Target, a PH domain-containing protein from the Terrabacteria group (possibly a single domain of it): MKNVTKDERENWIINIENTASTISSQLGSAVVDGVFQRYGAHSVENLNPSDLPDVFSELYAIEADLR

Starting binder, a 126-residue nanobody: QVQLQESGGGLVQAGGSLRLSCAASGSISSFLNVGWYRQAPGKEREFVAGIDVFGNTDYADSVKGRFTISRDNAKNTVYLQMNSLKPEDTAVYYCAVAKGFHWPDEFGDLSLMDYWGQGTQVTVSS

This is the structural model for those sequences.
Amino acid sequence: MKNVTKDERENWIINIENTASTISSQLGSAVVDGVFQRYGAHSVENLNPSDLPDVFSELYAIEADLR
Amino acid sequence: QVQLQESGGGLVQAGGSLRLSCAASGSISSFLNVGWYRQAPGKEREFVAGIDVFGNTDYADSVKGRFTISRDNAKNTVYLQMNSLKPEDTAVYYCAVAKGFHWPDEFGDLSLMDYWGQGTQVTVSS
Repeated sequence: MKNVTKDERENWIINIENTASTISSQLGSAVVDGVFQRYGAHSVENLNPSDLPDVFSELYAIEADLR
Repeated sequence: QVQLQESGGGLVQAGGSLRLSCAASGSISSFLNVGWYRQAPGKEREFVAGIDVFGNTDYADSVKGRFTISRDNAKNTVYLQMNSLKPEDTAVYYCAVAKGFHWPDEFGDLSLMDYWGQGTQVTVSS
């Protein structure tokens, strides 16, 4: 399993936050919170770095359905 | 930060084909959404095609059906296959990425793009 660098982590967090903000504005923050909770986290900062791509993928799919 | 390098440009006769490449430094996390743009002499830079990390795409009307954007995530590289080239396709072609994720159908707003390559010249002779 590859370790995520600090720069990679920061990039994933930016993209997760961007997508999460859109979802929250349209569906409420509980949807985003639910995704994080399934990965054992209360916020994006609590996510294990190795989970960040999967979390982004889930949020992407939610936003894709809103479009 | 990401560094982008375009390649594959050149001179080709009308009706011909070229494949451009855009290679990025670093990890896929800085290469999630990529656009190709072009600028002909005396004209404004314009959107050509865009792709996101999951393969969703969008194209300018002027190139639909002739150009295909694709990506190889293992190589951190995006490609623009240009078929049926016309003299009006002559331009410097640039790839660009944004820091935050944007959907490809938004890429017509060039202000979204934060990092640009140096460009590769495509010249289509009649």

Residues are numbered sequentially along each chain, without an antibody numbering scheme. The site is mostly helical, with target E8, W12 and N15 in one stretch, F56, S57, Y60, E63 and A64 in another, and R67 in a loop. The nanobody's CDR1 meets the first stretch and reaches F56, CDR2 sits around Y60, and CDR3 spans from N15 to R67.

All structures here are computed, and each outcome reflects a predicted assessment of the interface, with no affinity measured. Each mutant is built on and compared with the baseline, the best design so far, which is initially the starting nanobody.

S27R+S29P is predicted to be very damaging. In the baseline's CDR1, S27 hydrogen-bonds to target E8 and S29 rests against target W12. The mutant has no reliable docked position, so its contacts are unknown. Arginine may be too long for the serine's bond, and proline may constrain the loop.

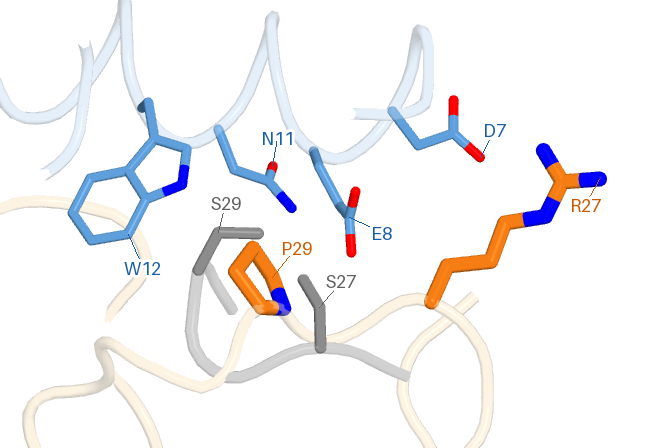
S27R+S29P overlaid on the baseline pose near target E8 and W12, with old side chains gray, new ones orange and target residues blue. Only one of the repeated predictions is pictured each time, with dashes for its possible hydrogen bonds; some don't hold up in repeat predictions, and the text doesn't count them.

S29Y+W103N gives a large predicted loss, and the complex becomes uncertain. Baseline W103, in CDR3, lies against target Y60, E63, A64 and R67 and hydrogen-bonds to E63. Asparagine is probably too small to cover that surface, while tyrosine at 29 could crowd target W12.

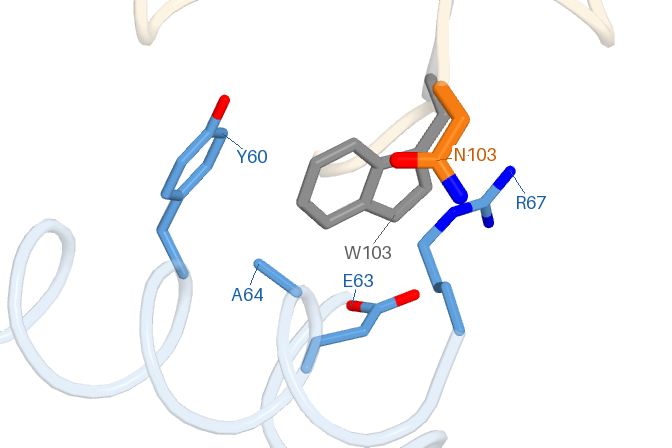
W103N overlaid on the baseline pose beside target Y60, E63, A64 and R67.

L32I+W103M is also predicted to be strongly damaging, with no dependable model of the complex. CDR1's L32 normally touches target W12, N15 and F56. Both changes keep hydrophobic character, but isoleucine branches closer to the backbone, and methionine lacks tryptophan's flat ring and hydrogen-bond donor. Shape may therefore matter here.

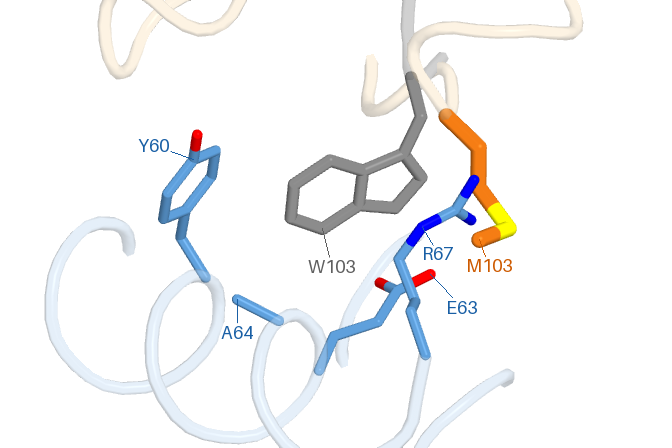
W103M superimposed on the baseline pose, with target Y60, E63, A64 and R67.

For D52G+W103D the predicted loss is large, and docking is unresolved. Glycine removes the CDR2 side chain that touches and hydrogen-bonds to target Y60. Aspartate at 103 would put a negative charge near target E63, so both changes are plausible liabilities.

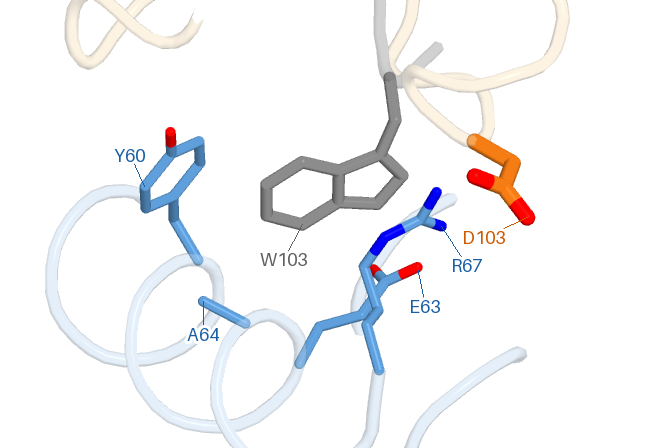
W103D placed on the baseline pose among target Y60, E63, A64 and R67.

S27R+K99M is predicted to be damaging. R27 only grazes target T5 and E8, replacing the serine's hydrogen bond without forming a salt bridge, and binder S29 leaves target W12. In CDR3, K99 only brushes target I14 and N15, whereas M99 makes backbone hydrogen bonds to N11 and N15. These apparently fail to offset the weakened CDR1 contacts.

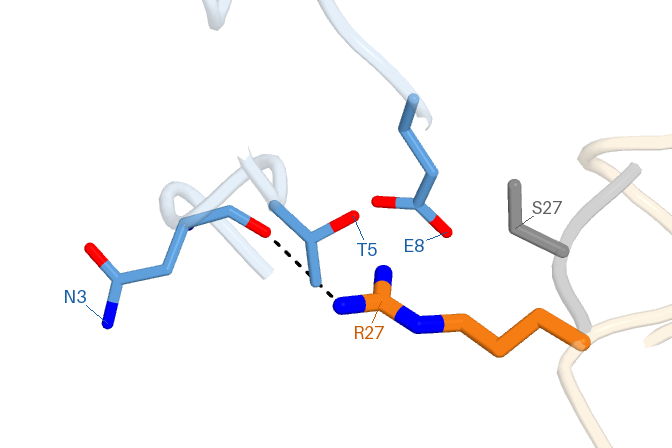
S27R with target N3, T5 and E8.

S27N+F101W brings a heavy predicted loss and no trustworthy binding position. Baseline F101, in CDR3, fits against target N15, F56 and Y60, and its backbone hydrogen-bonds to N15. Tryptophan may be too bulky for this space, though asparagine at 27 could also disturb the bond to target E8.

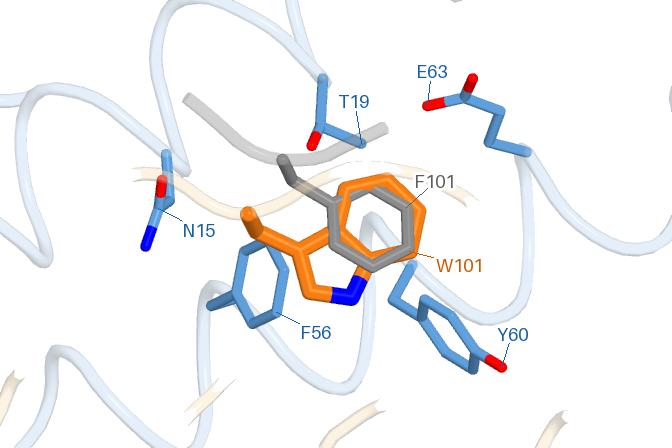
F101W near target N15, F56 and Y60.

G100T+W103G is predicted to be severely damaging, leaving the interface undefined. CDR3's G100 makes only glancing contact with target I14, N15 and N18. Glycine at 103 deletes the whole tryptophan side chain, which seems the likelier cause, but the threonine's effect cannot be separated from it.

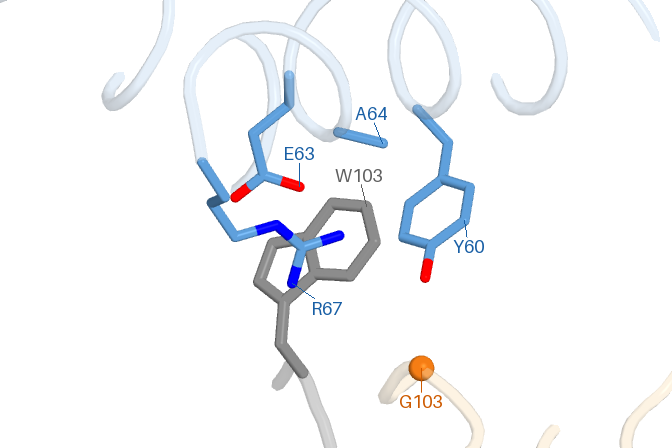
W103G with target Y60, E63, A64 and R67.

A large predicted loss follows F54H+E106Q, which cannot be placed reliably on the target. In the baseline, CDR2's F54 covers target F56, S57 and Y60, and CDR3's E106 forms a salt bridge with target R67. Histidine offers a smaller, more polar ring, and glutamine gives up the charge, so either could contribute.

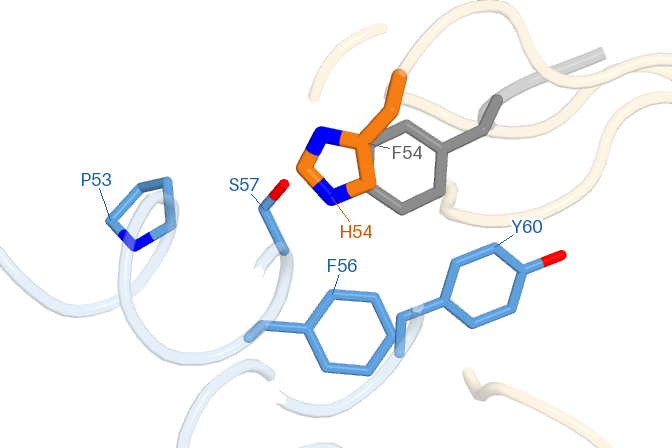
F54H beside target F56, S57 and Y60.

F54W+K99L is predicted to be highly damaging, again without a credible complex. Position 54 stays aromatic, but the double ring may not fit against target F56 and Y60. Leucine removes a positive charge from position 99, where the lysine has little target contact to lose.

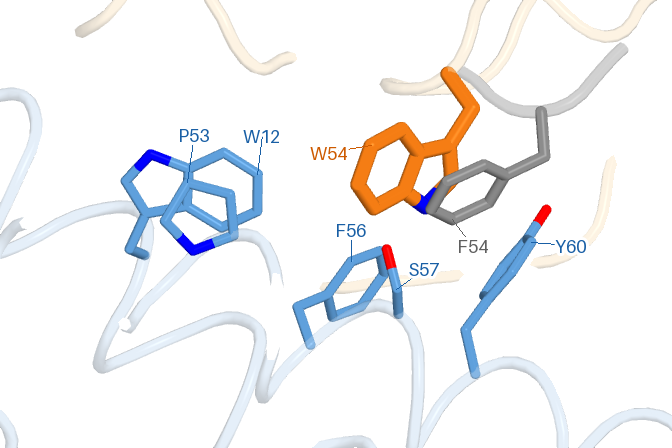
F54W near target W12, F56, S57 and Y60.

D52I+E106N produces a steep predicted loss, and the binding mode is uncertain. Isoleucine cannot reproduce D52's hydrogen bond to target Y60, and neutral asparagine cannot form E106's salt bridge to target R67. Removing both polar links at once may explain the result.

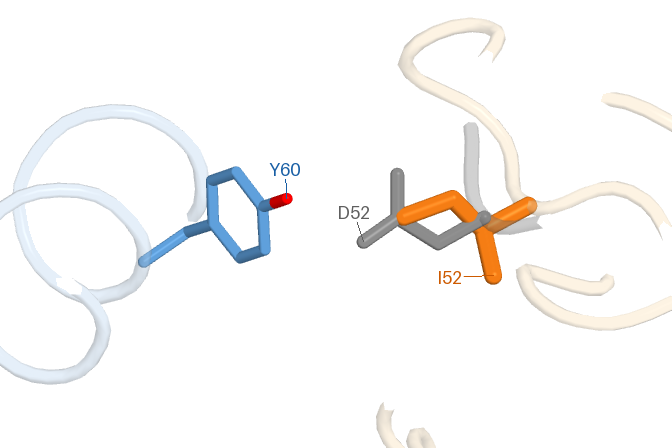
D52I next to target Y60.

L32K+F54R is predicted to be very damaging, and no convincing arrangement emerges. Both original side chains lie against target F56, with L32 also reaching W12 and F54 reaching Y60. Two flexible, charged replacements would probably be costly to bury on this aromatic surface.

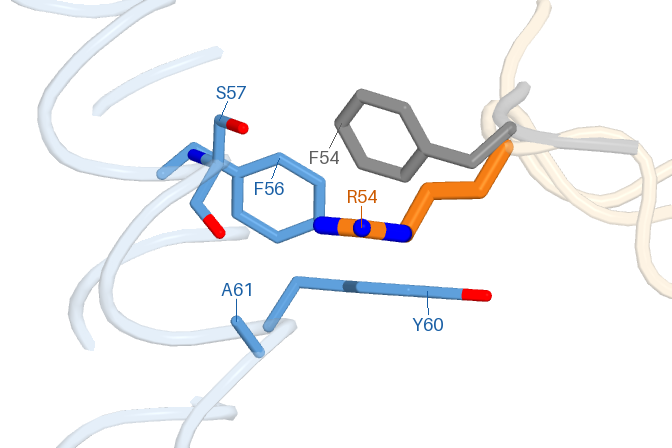
F54R overlaid on the baseline pose near target F56, S57 and Y60.

With D52Y+F54H, the predicted loss is large and the docking unreliable. Both changes fall where CDR2 meets target Y60. Tyrosine is probably too long to preserve the aspartate's hydrogen bond, and histidine makes the neighboring ring contact more polar.

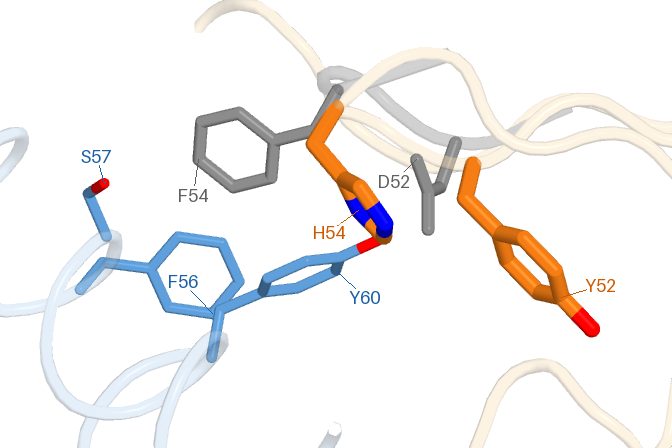
D52Y+F54H superimposed on the baseline pose, with target F56, S57 and Y60.

S29N+W103V is predicted to be strongly damaging, and its contacts cannot be read with confidence. Asparagine enlarges the side chain beside target W12. Valine, though hydrophobic, is presumably too short to stretch from target Y60 to R67, and its side chain cannot hydrogen-bond to E63.

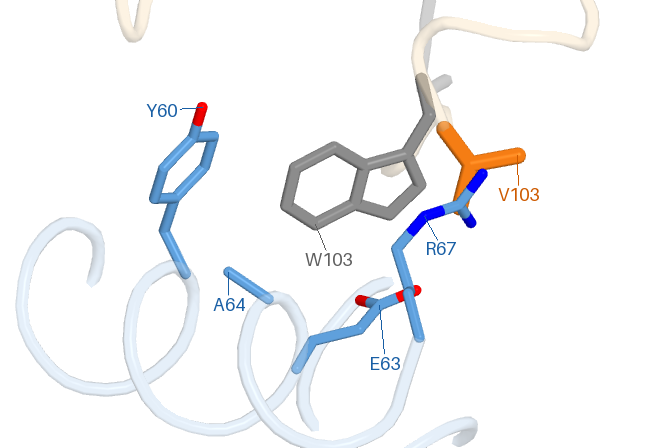
W103V placed on the baseline pose beside target Y60, E63, A64 and R67.

G100H+W103Y gives a predicted loss. H100 skims target I14, N15 and N18 just as glycine does. Y103 keeps target Y60, A64 and R67 but loses E63, suggesting that tyrosine only partly replaces tryptophan. Binder N56 gains a hydrogen bond to target Y60, and the K99 backbone gains one to N15. However, binder S29, D52 and F101 lose their packing against target W12, Y60 and N15, respectively.

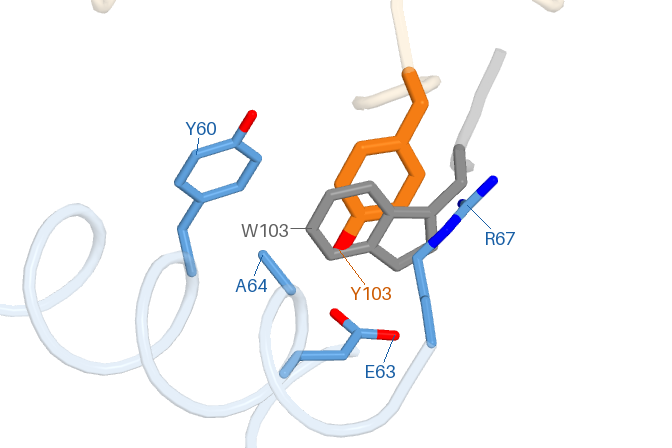
W103Y with target Y60, E63, A64 and R67.

G100I+D109N is predicted to be advantageous and becomes the baseline. I100 still only grazes target I14, N15 and N18, and CDR3 position 109 has no persistent target contact before or after. The contacts do not explain the gain. Isoleucine might stiffen the loop, or removing a negative charge might suit this acidic target.

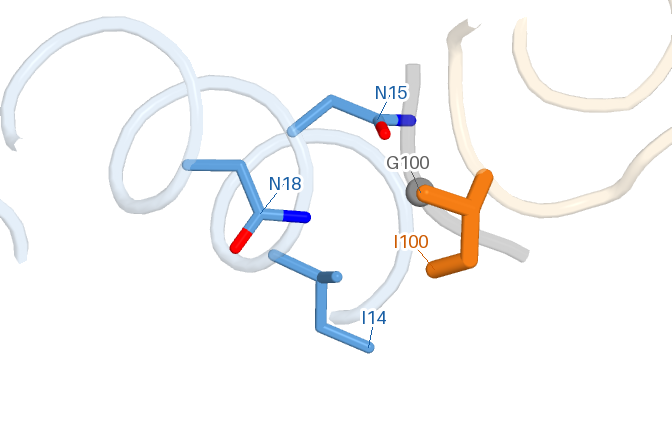
G100I beside target I14, N15 and N18.

F101Y+W103Y is a large predicted loss against the new baseline. Y101 retains target F56, Y60 and the backbone bond to N15, but no longer packs against N15. Y103 keeps only target Y60 and R67, giving up E63 and A64. Binder D52 also loses its hold on target Y60, which hydrogen-bonds to binder N56 instead. The two tyrosines appear to loosen the fit around Y60.

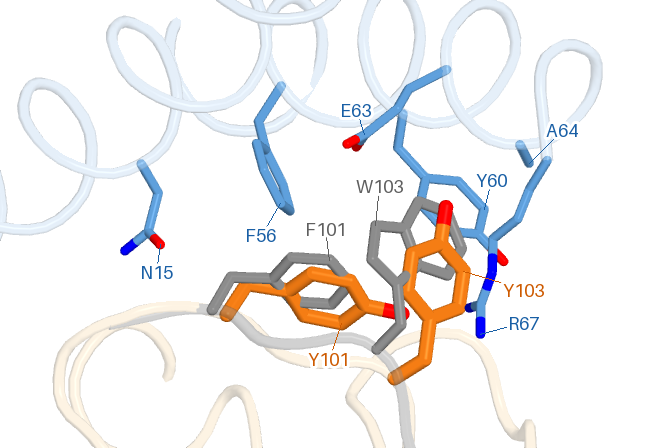
F101Y+W103Y with target N15, F56, Y60, E63, A64 and R67.

S27K+V53R is predicted to be severely damaging, with no settled position on the target. Lysine replaces the serine that bonds to target E8. In CDR2, V53 lightly touches target F56, and arginine would bring bulk and charge to that aromatic patch. Added positive charge alone does not seem enough for this acidic target.

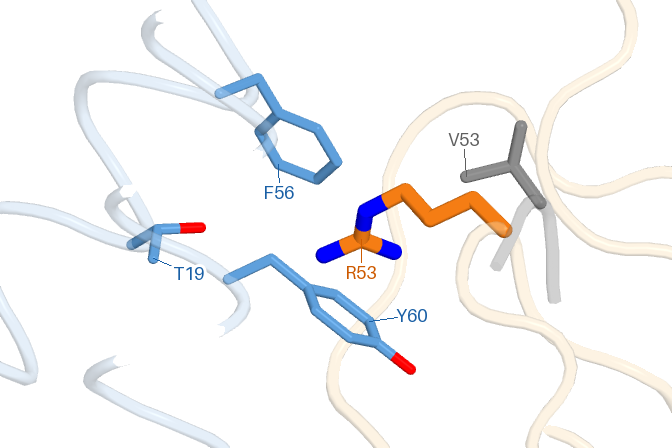
V53R overlaid on the baseline pose near target T19, F56 and Y60.

I28T+F54Y yields a predicted gain, and both changes enter the baseline. In CDR1, T28 gives up the isoleucine's contact with target W12, while Y54 keeps target S57 and Y60 but loses F56. Binder S27 stops packing against target E8, and I100 settles against target N11. With more lost than added, the contacts offer no clear explanation.

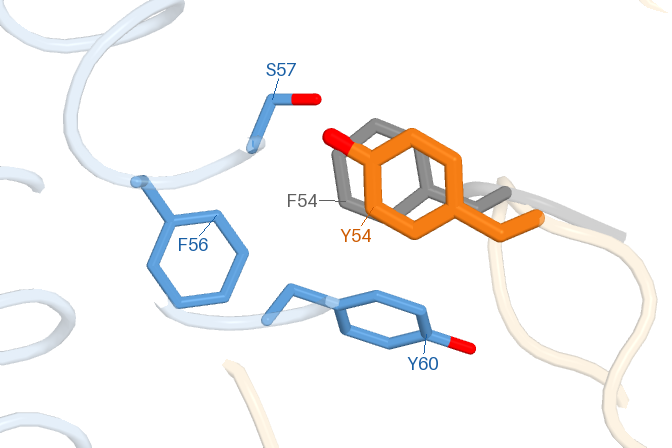
F54Y beside target F56, S57 and Y60.

V34M+Y54F is predicted to be advantageous and is carried forward. The restored F54 regains target F56 alongside S57 and Y60. CDR1 position 34 has no lasting target contact as either residue, so any effect is probably indirect. Binder L32 firms up against target F56, S29 meets E8 and the K99 backbone bonds to N15, although F101 loses its packing against N15. Better coverage of F56 may help, but neither change is tested alone.

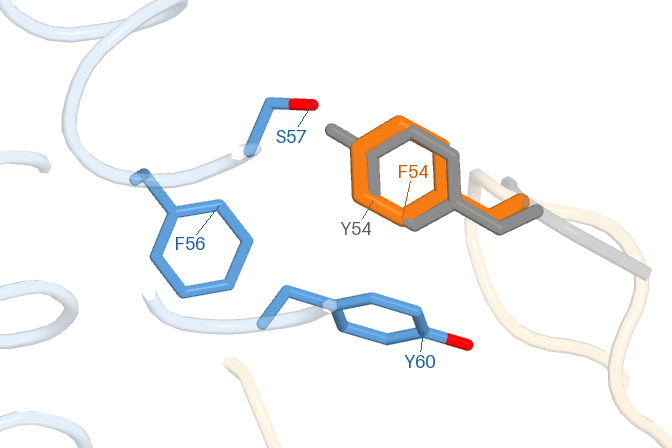
Y54F with target F56, S57 and Y60.

The best design is the starting nanobody with I28T+V34M+G100I+D109N, a large predicted gain overall with a confidently modelled interface.

Final sequence: QVQLQESGGGLVQAGGSLRLSCAASGSTSSFLNMGWYRQAPGKEREFVAGIDVFGNTDYADSVKGRFTISRDNAKNTVYLQMNSLKPEDTAVYYCAVAKIFHWPDEFGNLSLMDYWGQGTQVTVSS

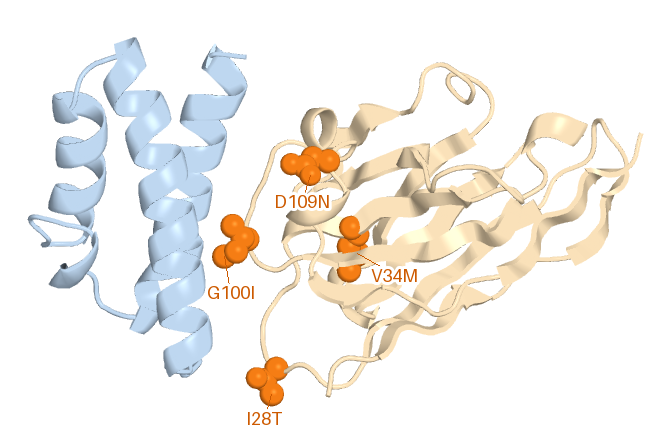
The final complex, with the target pale blue, the binder pale orange and side chains that differ from the start as orange spheres.

The predictions favor a binder that surrounds target F56 and Y60 with closely fitting hydrophobic side chains: L32 against W12 and F56, F54 across F56, S57 and Y60, and F101 against both aromatic rings. Tyrosine at 54 also appears in an improved design. They favor tryptophan at 103, which spans target Y60 to R67 and hydrogen-bonds to E63. Every mutant that replaces it is a predicted loss.

Around this core, the favored polar links are binder D52 to target Y60, D105 in a salt bridge with R67, and the backbones of 99 and 101 to N15. At the edge, I100 covers target N11 and I14, and S29 touches E8. The changes at 28, 34 and 109 accompany predicted gains without making steady target contacts.

The predictions argue against smaller side chains at 103, larger rings at 101, charge near target F56, long basic residues at 27, and removing the acids at 52 or 106, although E106 is not among the final contacts. Every mutant pairs two changes, so each preference at a single position remains an inference.